Mutating a helical minibinder against the phosphocarrier protein HPr

The starting design was a 90-residue, four-helix minibinder set against a largely helical face of the bacterial phosphocarrier protein HPr. Every structure and every effect on binding described here came from computation, not experiment.

Target sequence: MREEQVTIKDEFGMHLRSIMSLVEVAKSFKSEIVVQFGDEIADGKSPWALLALGIIAGSKITLRAEGDDENEAMAKLLQLAENNFIRPEESPK

Starting binder: SISMSAFLKLIDRFLNNGPIYGILMKVFKKILKKYLKKGDINDDNFEDFVDEVVEEFRKQAKAKGMSEDDIDEYADILRIILEEFYEINQ

Structure prediction before any mutation:
């Protein structure tokens, strides 16, 4: 099991676009992905559950990955978080 | 359905208006807690869910002093966003 804490730097927190990017990455791995915010958890592959967390700017969240590909999954999730949950194809020039 | 690029531009309409985005996030948290308590969002409850989100958004936007024309415009965009978000995540 891998577990890492990240801070949400986007001024709008985890919004619909961020959530879609996270879910897309999470679904590309077989590992179970969990996002924790405070006392609440959400399946990282569930867009509605993630939206319901209400993660705001400056929040610390915990990413958890568990499965055969957990190391690869965590590496990609941390890379995505570092880029403010913006996939490369969505980046402005 | 609309293109991903068009969909993301619609989301940006809300993000570029901080007060409206704040209203939307409060509405999502309130209504999703209600629906996810009973299960998942699915074909049986999606129309009711969208209607409740839009109605609550209209109510809170009106309380914040938004014009009826702006409320109507953002409510229409919100329906499109929710329908596309649901379709993408099927």
């Amino acid at each position: 099991m891998r577990e890492e804490q990240v801070t949400i730097k986007d001024e709008f927190g985890m919004h619909l676009r961020s959530i879609m990017s996270l879910v897309e990455v999470a679904k590309s791995f077989k590992s179970e992905i969990v996002v924790q915010f405070g006392d609440e958890i959400a399946d990282g592959k569930s867009p509605w559950a993630l939206l319901a967390l209400g993660i705001i700017a400056g929040s610390k969240i915990t990413l958890r990955a568990e499965g055969d590909d957990e190391n690869e999954a965590m590496a990609k999730l941390l890379q995505l978080a570092e880029n403010n949950f913006i996939r490369p194809e969505e980046s402005p020039k | 359905s609309i293109s991903m690029s068009a969909f993301l531009k619609l989301i940006d309409r809300f993000l570029n208006n901080g007060p409206i985005y704040g209203i939307l996030m409060k509405v999502f948290k309130k209504i999703l807690k209600k629906y996810l308590k009973k299960g998942d969002i699915n074909d049986d409850n999606f129309e009711d869910f969208v209607d409740e989100v839009v109605e609550e958004f209209r109510k809170q936007a009106k309380a914040k002093g938004m014009s009826e024309d702006d409320i109507d415009e953002y409510a229409d965009i919100l329906r499109i966003i929710l329908e596309e978000f649901y379709e993408i995540n099927q």

Binder helix 1 lay along target L16, R17 and M20, with binder D12 forming a salt bridge to the arginine. Helix 2 ran from target F12 across to L51 and A52. Target W48 sat among binder L32, L36, I41, F46, F49, L82, F85 and Y86, while helix 4 also covered target M20 and P47. Each mutant was compared with its parent sequence, the best design up to that point, and all mutations were in the binder.

The L8->V and F49->Y mutant underperformed the parent sequence in predicted binding. Valine still met target R17 but no longer reached E90, whereas tyrosine lay against target W48 as the phenylalanine had. Either the shorter reach or a hydroxyl in nonpolar surroundings could have been responsible, and neither mutation was kept.

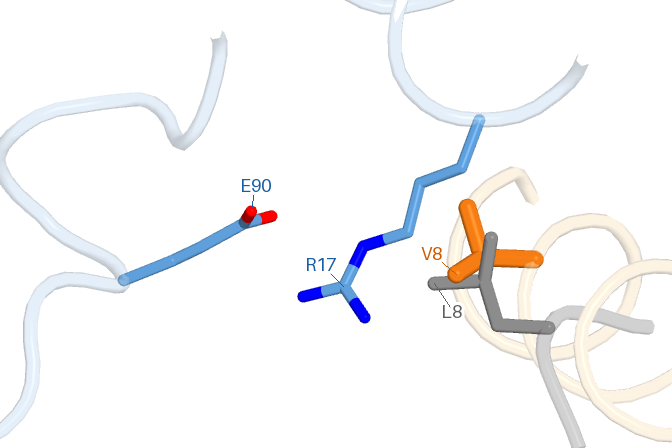
L8->V near target R17 and E90, with the old side chain gray, the new one orange and target residues blue. Each close-up shows one of several predicted models, with close polar atoms joined by dashes; the discussion ignores those that don't recur across predictions.

After F28->L and F85->I, the binder was predicted to bind tighter, and this became the parent sequence. Binder L28 only grazed target L16 and L51, and binder I85 kept target M20, P47 and W48 while giving up L16. Elsewhere, binder I11 picked up target R17 and the binder I88 backbone hydrogen-bonded to target K27, though binder Y21 lost its bond to the target F12 backbone. Together, the smaller side chains may have let the helices settle differently.

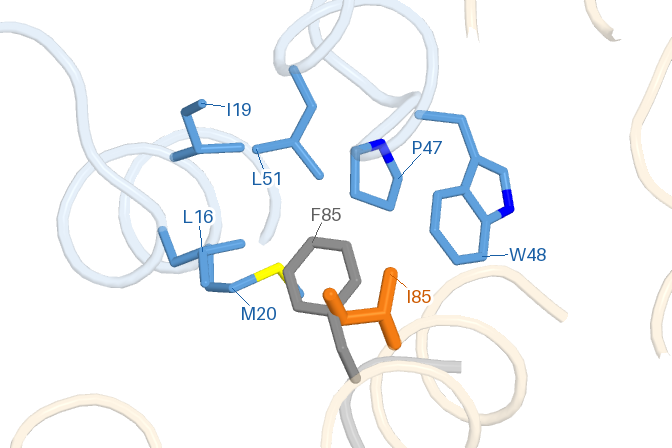
F85->I among target L16, M20, P47 and W48.

When introduced into this binder, L8->W had essentially no effect on modelled binding and was set aside. The leucine had touched target R17; tryptophan also spread onto target M20 and E90, with hydrogen bonds to R17 and E90. Why those extra contacts brought no benefit was unclear.

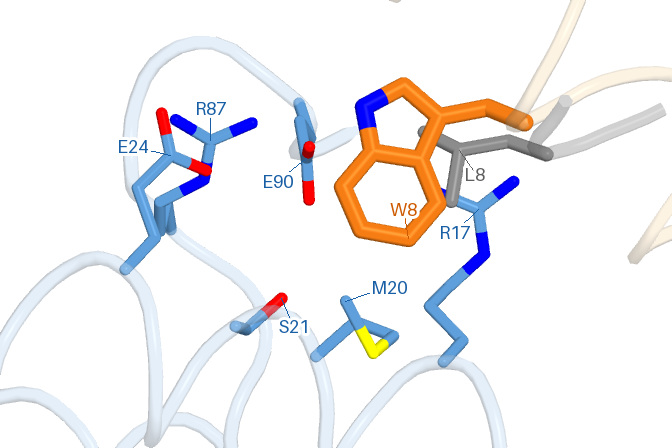
L8->W beside target R17, M20 and E90.

With M4->K and G18->P, predicted affinity increased, and both were carried forward. Methionine had only brushed target E24 and R87, whereas lysine formed salt bridges with target E24 and E90, despite the nearby positive charge of R87. Proline rested against target F12, which glycine had scarcely reached, and may also have stiffened the backbone. Either change could have supplied the gain.

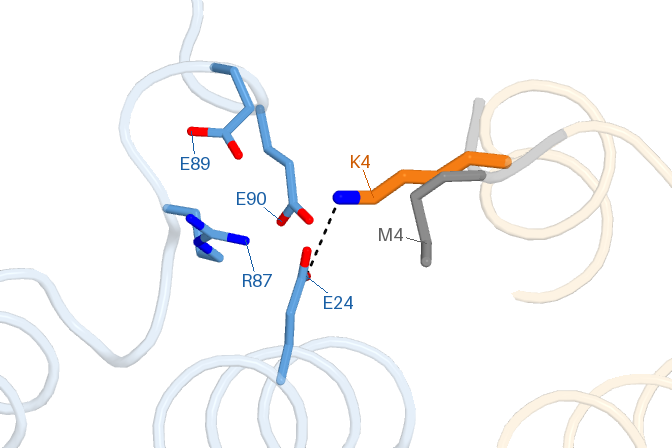
M4->K near target E24, R87, E89 and E90.

The computed binding of the E47->D and N89->F mutant paralleled that of the parent sequence, which was retained. Binder position 47 stayed off the interface. The phenylalanine extended the asparagine's contact with target P47 to M20, V23, E24 and K27, but binder I88 came off target M20, suggesting an even trade.

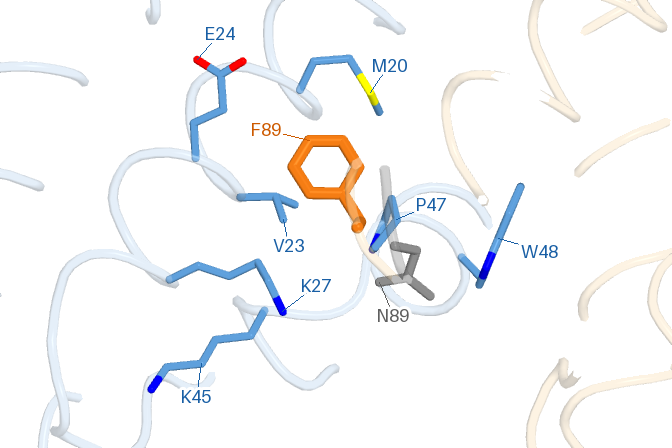
N89->F beside target M20, V23, E24, K27 and P47.

After K9->A and N89->F, the binder was expected to bind as before, so the parent sequence stood. Neither lysine nor alanine at binder position 9 made lasting contact with HPr. The new ring again covered target M20, V23, K27 and P47, and binder I88 again lost target M20.

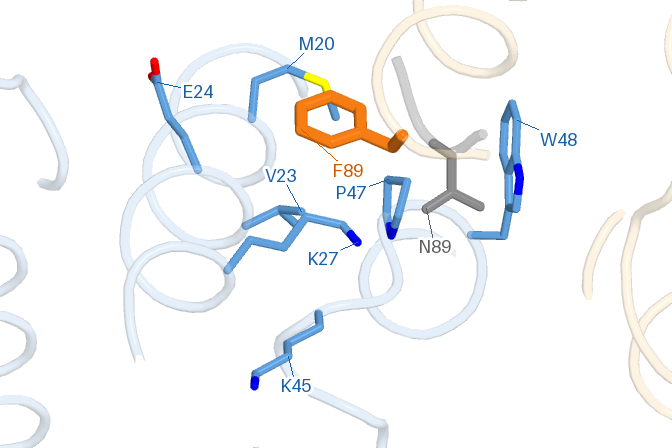
N89->F near target M20, V23, K27 and P47.

Introducing D40->K and N89->F also left predicted binding about the same, and neither was adopted. The charge reversal fell on a binder loop residue that did not engage the target, and the phenylalanine repeated its exchange with binder I88. Across these backgrounds, the ring seemed to redistribute packing without improving it.

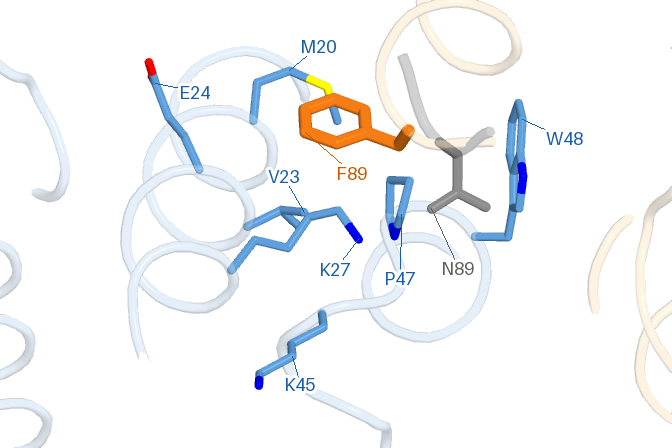
N89->F with target M20, V23, K27, K45, P47 and W48.

With L32->F, predicted affinity fell sharply, and the mutation was dropped. Leucine had fitted against target W48, L51 and A52; phenylalanine exchanged L51 for A49. Binder K29 gained target A52, but binder L36 lost target W48. The ring was probably too bulky to fit without disturbing the packing around the tryptophan.

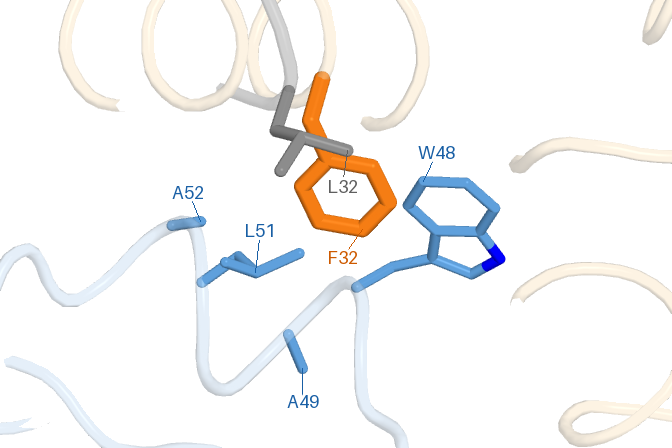
L32->F against target W48, A49, L51 and A52.

The L8->Y and L36->K mutant fell short of the parent sequence in modelled binding and was discarded. Tyrosine added target M20 and a backbone hydrogen bond with R17, while binder K4 lost its bridge to target E90. The new lysine left target W48 and only skimmed the target's own I41. Since tryptophan had been tolerated at binder position 8, losing the nonpolar L36 was the likelier cause, though it was not tested alone.

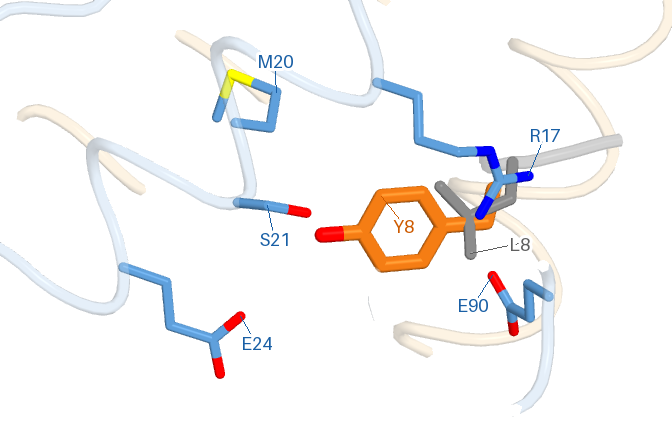
L8->Y beside target R17, M20 and E90.

After F7->L and L32->F, the binder was predicted to bind far more loosely, and the parent sequence stayed. Binder L7 hardly reached target M20, where the ring had packed, and binder F32 again traded target L51 for A49. Binder L8, L36 and I88 lost target E90, W48 and M20 respectively, although binder N89 gained a hydrogen bond to target K27. L32->F had been very damaging by itself, so the cost of F7->L remained uncertain.

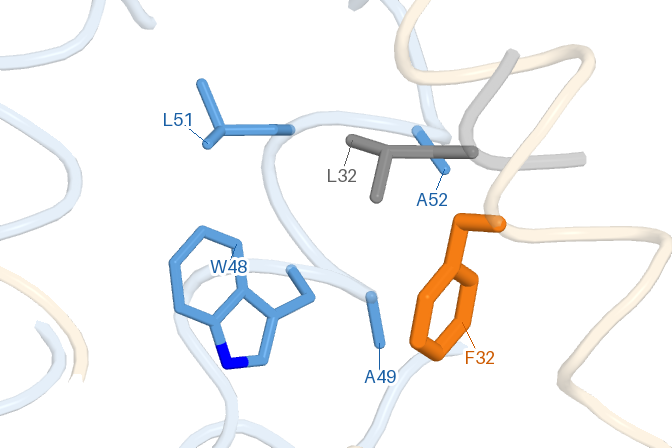
L32->F near target W48, A49, L51 and A52.

When introduced alone, Y21->Q improved predicted binding and entered the parent sequence. The tyrosine had been lying against target H15 and L16, hydrogen-bonded to the L16 backbone, whereas glutamine made only glancing contact with H15. However, binder M25 now packed against target H15, and binder K33 bonded to the target A52 backbone. Removing the ring may have let the rest of helix 2 seat better.

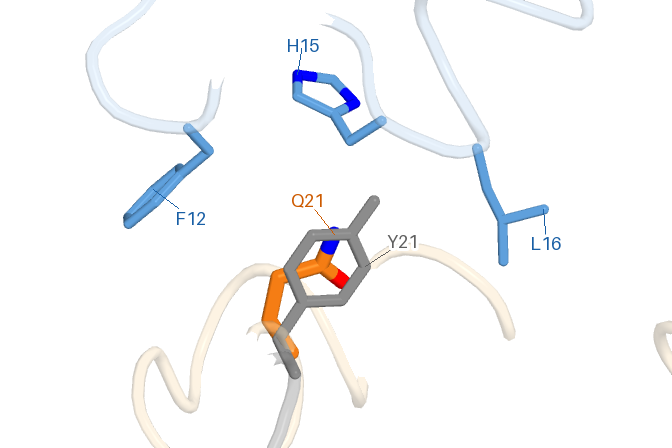
Y21->Q beside target F12, H15 and L16.

With L28->A and L32->I, computed affinity decreased, and both were left behind. Alanine lost the leucine's contact with target L51, and isoleucine held target W48 and L51 but missed A52. Binder K33 lost its backbone hydrogen bond to target A52, while binder K29 and I81 gained target A52 and L16 respectively. Either lost volume or altered branching could have loosened this patch.

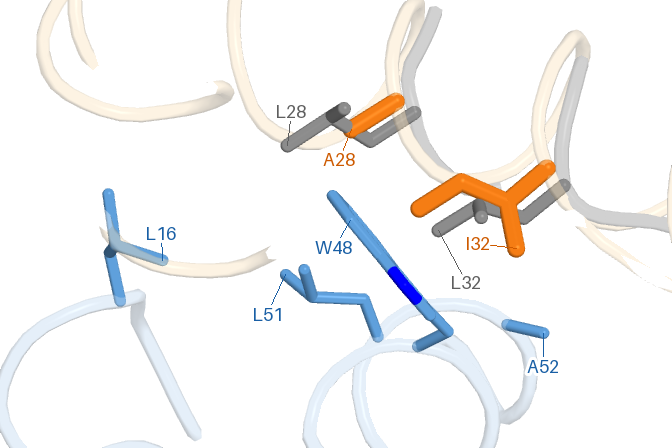
L28->A and L32->I near target L16, W48, L51 and A52.

The K29->L mutant underperformed the parent sequence in predicted binding and was not kept. Leucine preserved the lysine's contact with target G54 and added A52, but binder L32 and K33 both stopped packing against that alanine, and binder L28 left target L51. The new contact apparently came at its neighbours' expense.

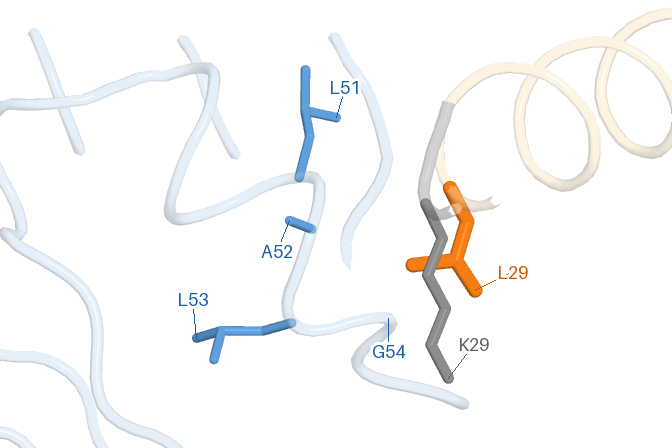
K29->L beside target L51, A52, L53 and G54.

After K4->M and Q21->F, the binder was expected to bind much more loosely, and the pair was rejected. Methionine made no stable contact where lysine had by then bridged target E24, E89 and E90. Phenylalanine packed against target F12 and H15, but binder L15 shifted from target R17 to F12, and binder M25 and L28 lost target L51. Both lost charge pairing and the return of a ring to binder position 21 were plausible causes.

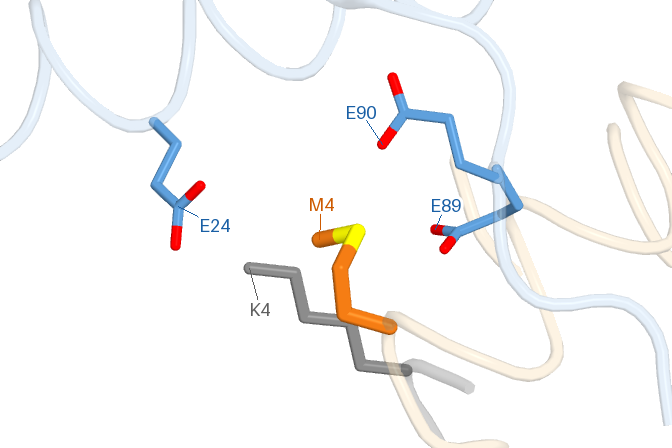
K4->M near target E24, E89 and E90.

Introducing I41->T and I85->P severely impaired predicted binding, so neither was retained. Both isoleucines had touched target W48, and binder I85 had also covered target M20 and P47. The mutant could not be placed reliably on HPr, leaving no new contacts to interpret. Proline might have distorted helix 4, since it cannot donate a backbone hydrogen bond, but the threonine may have contributed too.

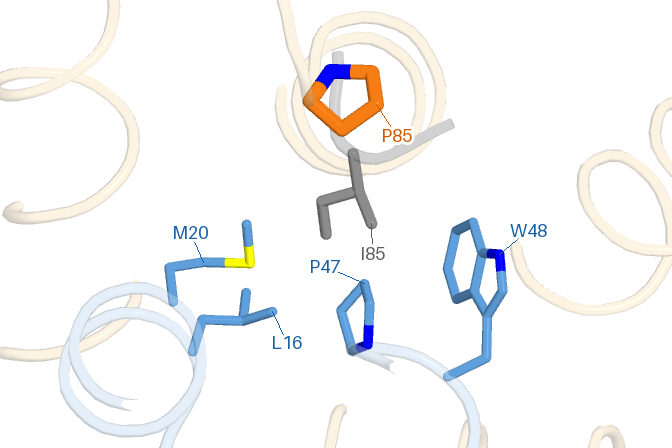
I85->P laid onto the earlier design's pose, with target L16, M20, P47 and W48.

With E52->D, predicted affinity stayed put, and so did the parent sequence. Neither acid at this helix 3 position made steady contact with the target, so shortening the side chain while keeping its charge presumably changed little.

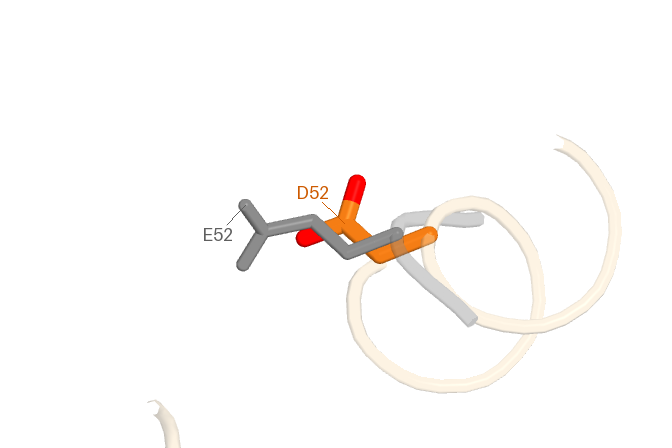
E52->D, with no target residue close enough to be drawn.

The I41->N mutant trailed the parent sequence in modelled binding and was dropped. Isoleucine had reached from a binder loop onto target W48; asparagine did not, and binder Y86 lost the tryptophan as well. This suggested that a nonpolar side chain here helped hold the pocket together.

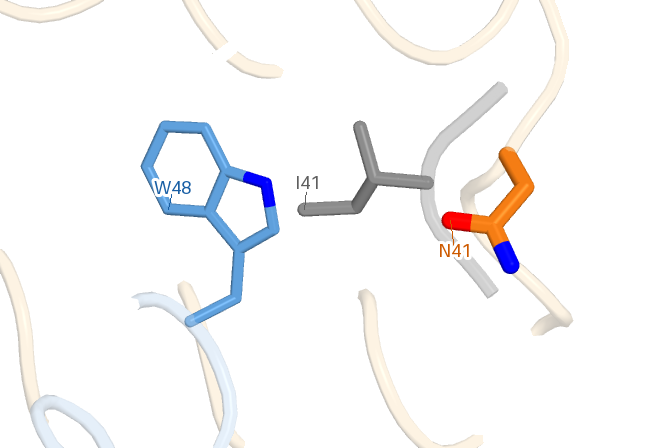
I41->N beside target W48.

After L8->I and L32->Q, predicted binding was far weaker, and neither went forward. Isoleucine lost target E90 and only grazed R17. Glutamine hydrogen-bonded to the target W48 backbone but gave up L51, while binder L36 lost target W48 and binder K33 lost its bond to target A52. An amide probably suited this greasy patch poorly, though the two mutations were not separated.

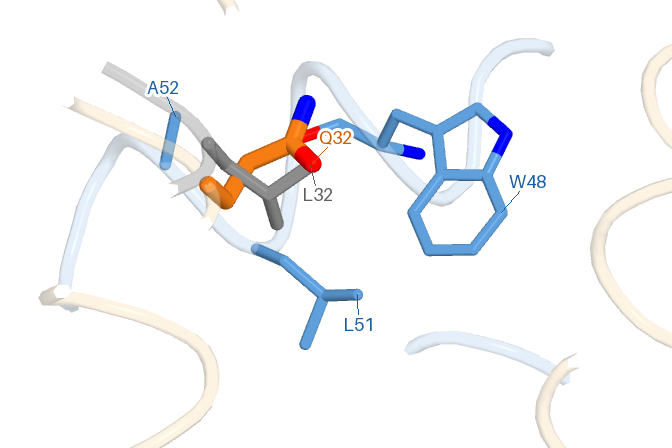
L32->Q against target W48, L51 and A52.

When introduced together, M25->K and I85->L made no appreciable difference to computed binding, and the parent sequence was kept. Lysine replaced packing against target H15 and L51 with contact at G54 and hydrogen bonds to the backbones of target F12, M14 and I55. Binder Q21 gained target F12, and binder L85 matched the isoleucine's contacts with target M20, P47 and W48. The polar gains may have balanced the lost packing.

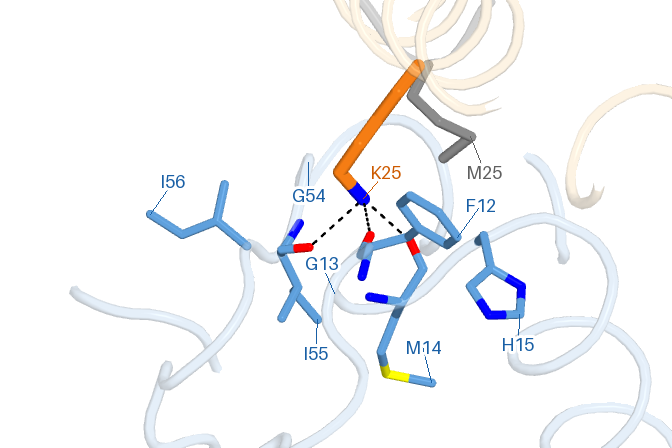
M25->K among target F12, M14, H15, G54 and I55.

The best design carried M4->K, G18->P, Y21->Q, F28->L and F85->I, and was predicted to bind far better than the starting design, with a confidently modelled interface.

Final binder: SISKSAFLKLIDRFLNNPPIQGILMKVLKKILKKYLKKGDINDDNFEDFVDEVVEEFRKQAKAKGMSEDDIDEYADILRIILEEIYEINQ

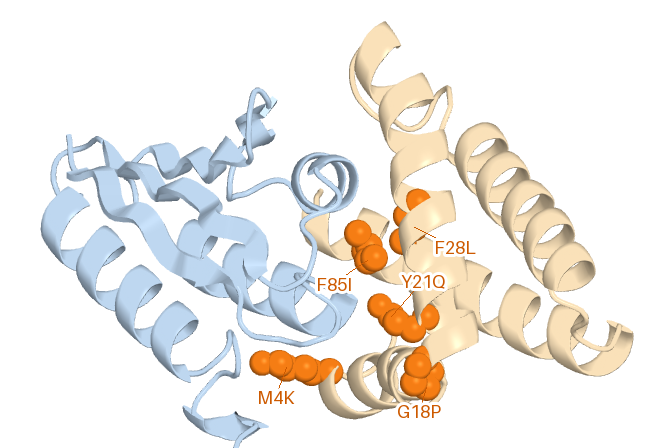
The final complex, with the target pale blue, the binder pale orange and side chains that differ from the start as orange spheres.

Above all, the predictions favored a snug nonpolar enclosure for target W48, built from binder L32, L36, I41, F46, F49, L82, I85 and Y86. Leucine did best at binder position 32, where it spanned target W48, L51 and A52, and isoleucine or leucine appeared to serve at 85. Around that core, the favored binder had lysine at 4 facing target E24, E89 and E90, proline at 18 against target F12, glutamine at 21, leucine at 28 and lysine at 29, although the choices at 4, 18, 28 and 85 were only tested in pairs. It also retained helix 1's nonpolar face against target L16, R17 and M20, and the salt bridges from binder D12 and K33 to target R17 and E40.

The predictions argued against phenylalanine at binder position 32, a polar residue at 41, leucine at 29 and an aromatic ring at 21. Less directly, they disfavored glutamine or isoleucine at 32, lysine at 36, alanine at 28 and proline at 85. Larger rings at 8 and 89 added contacts without an evident gain in predicted affinity, so a new contact was best judged alongside what its neighbours had to give up.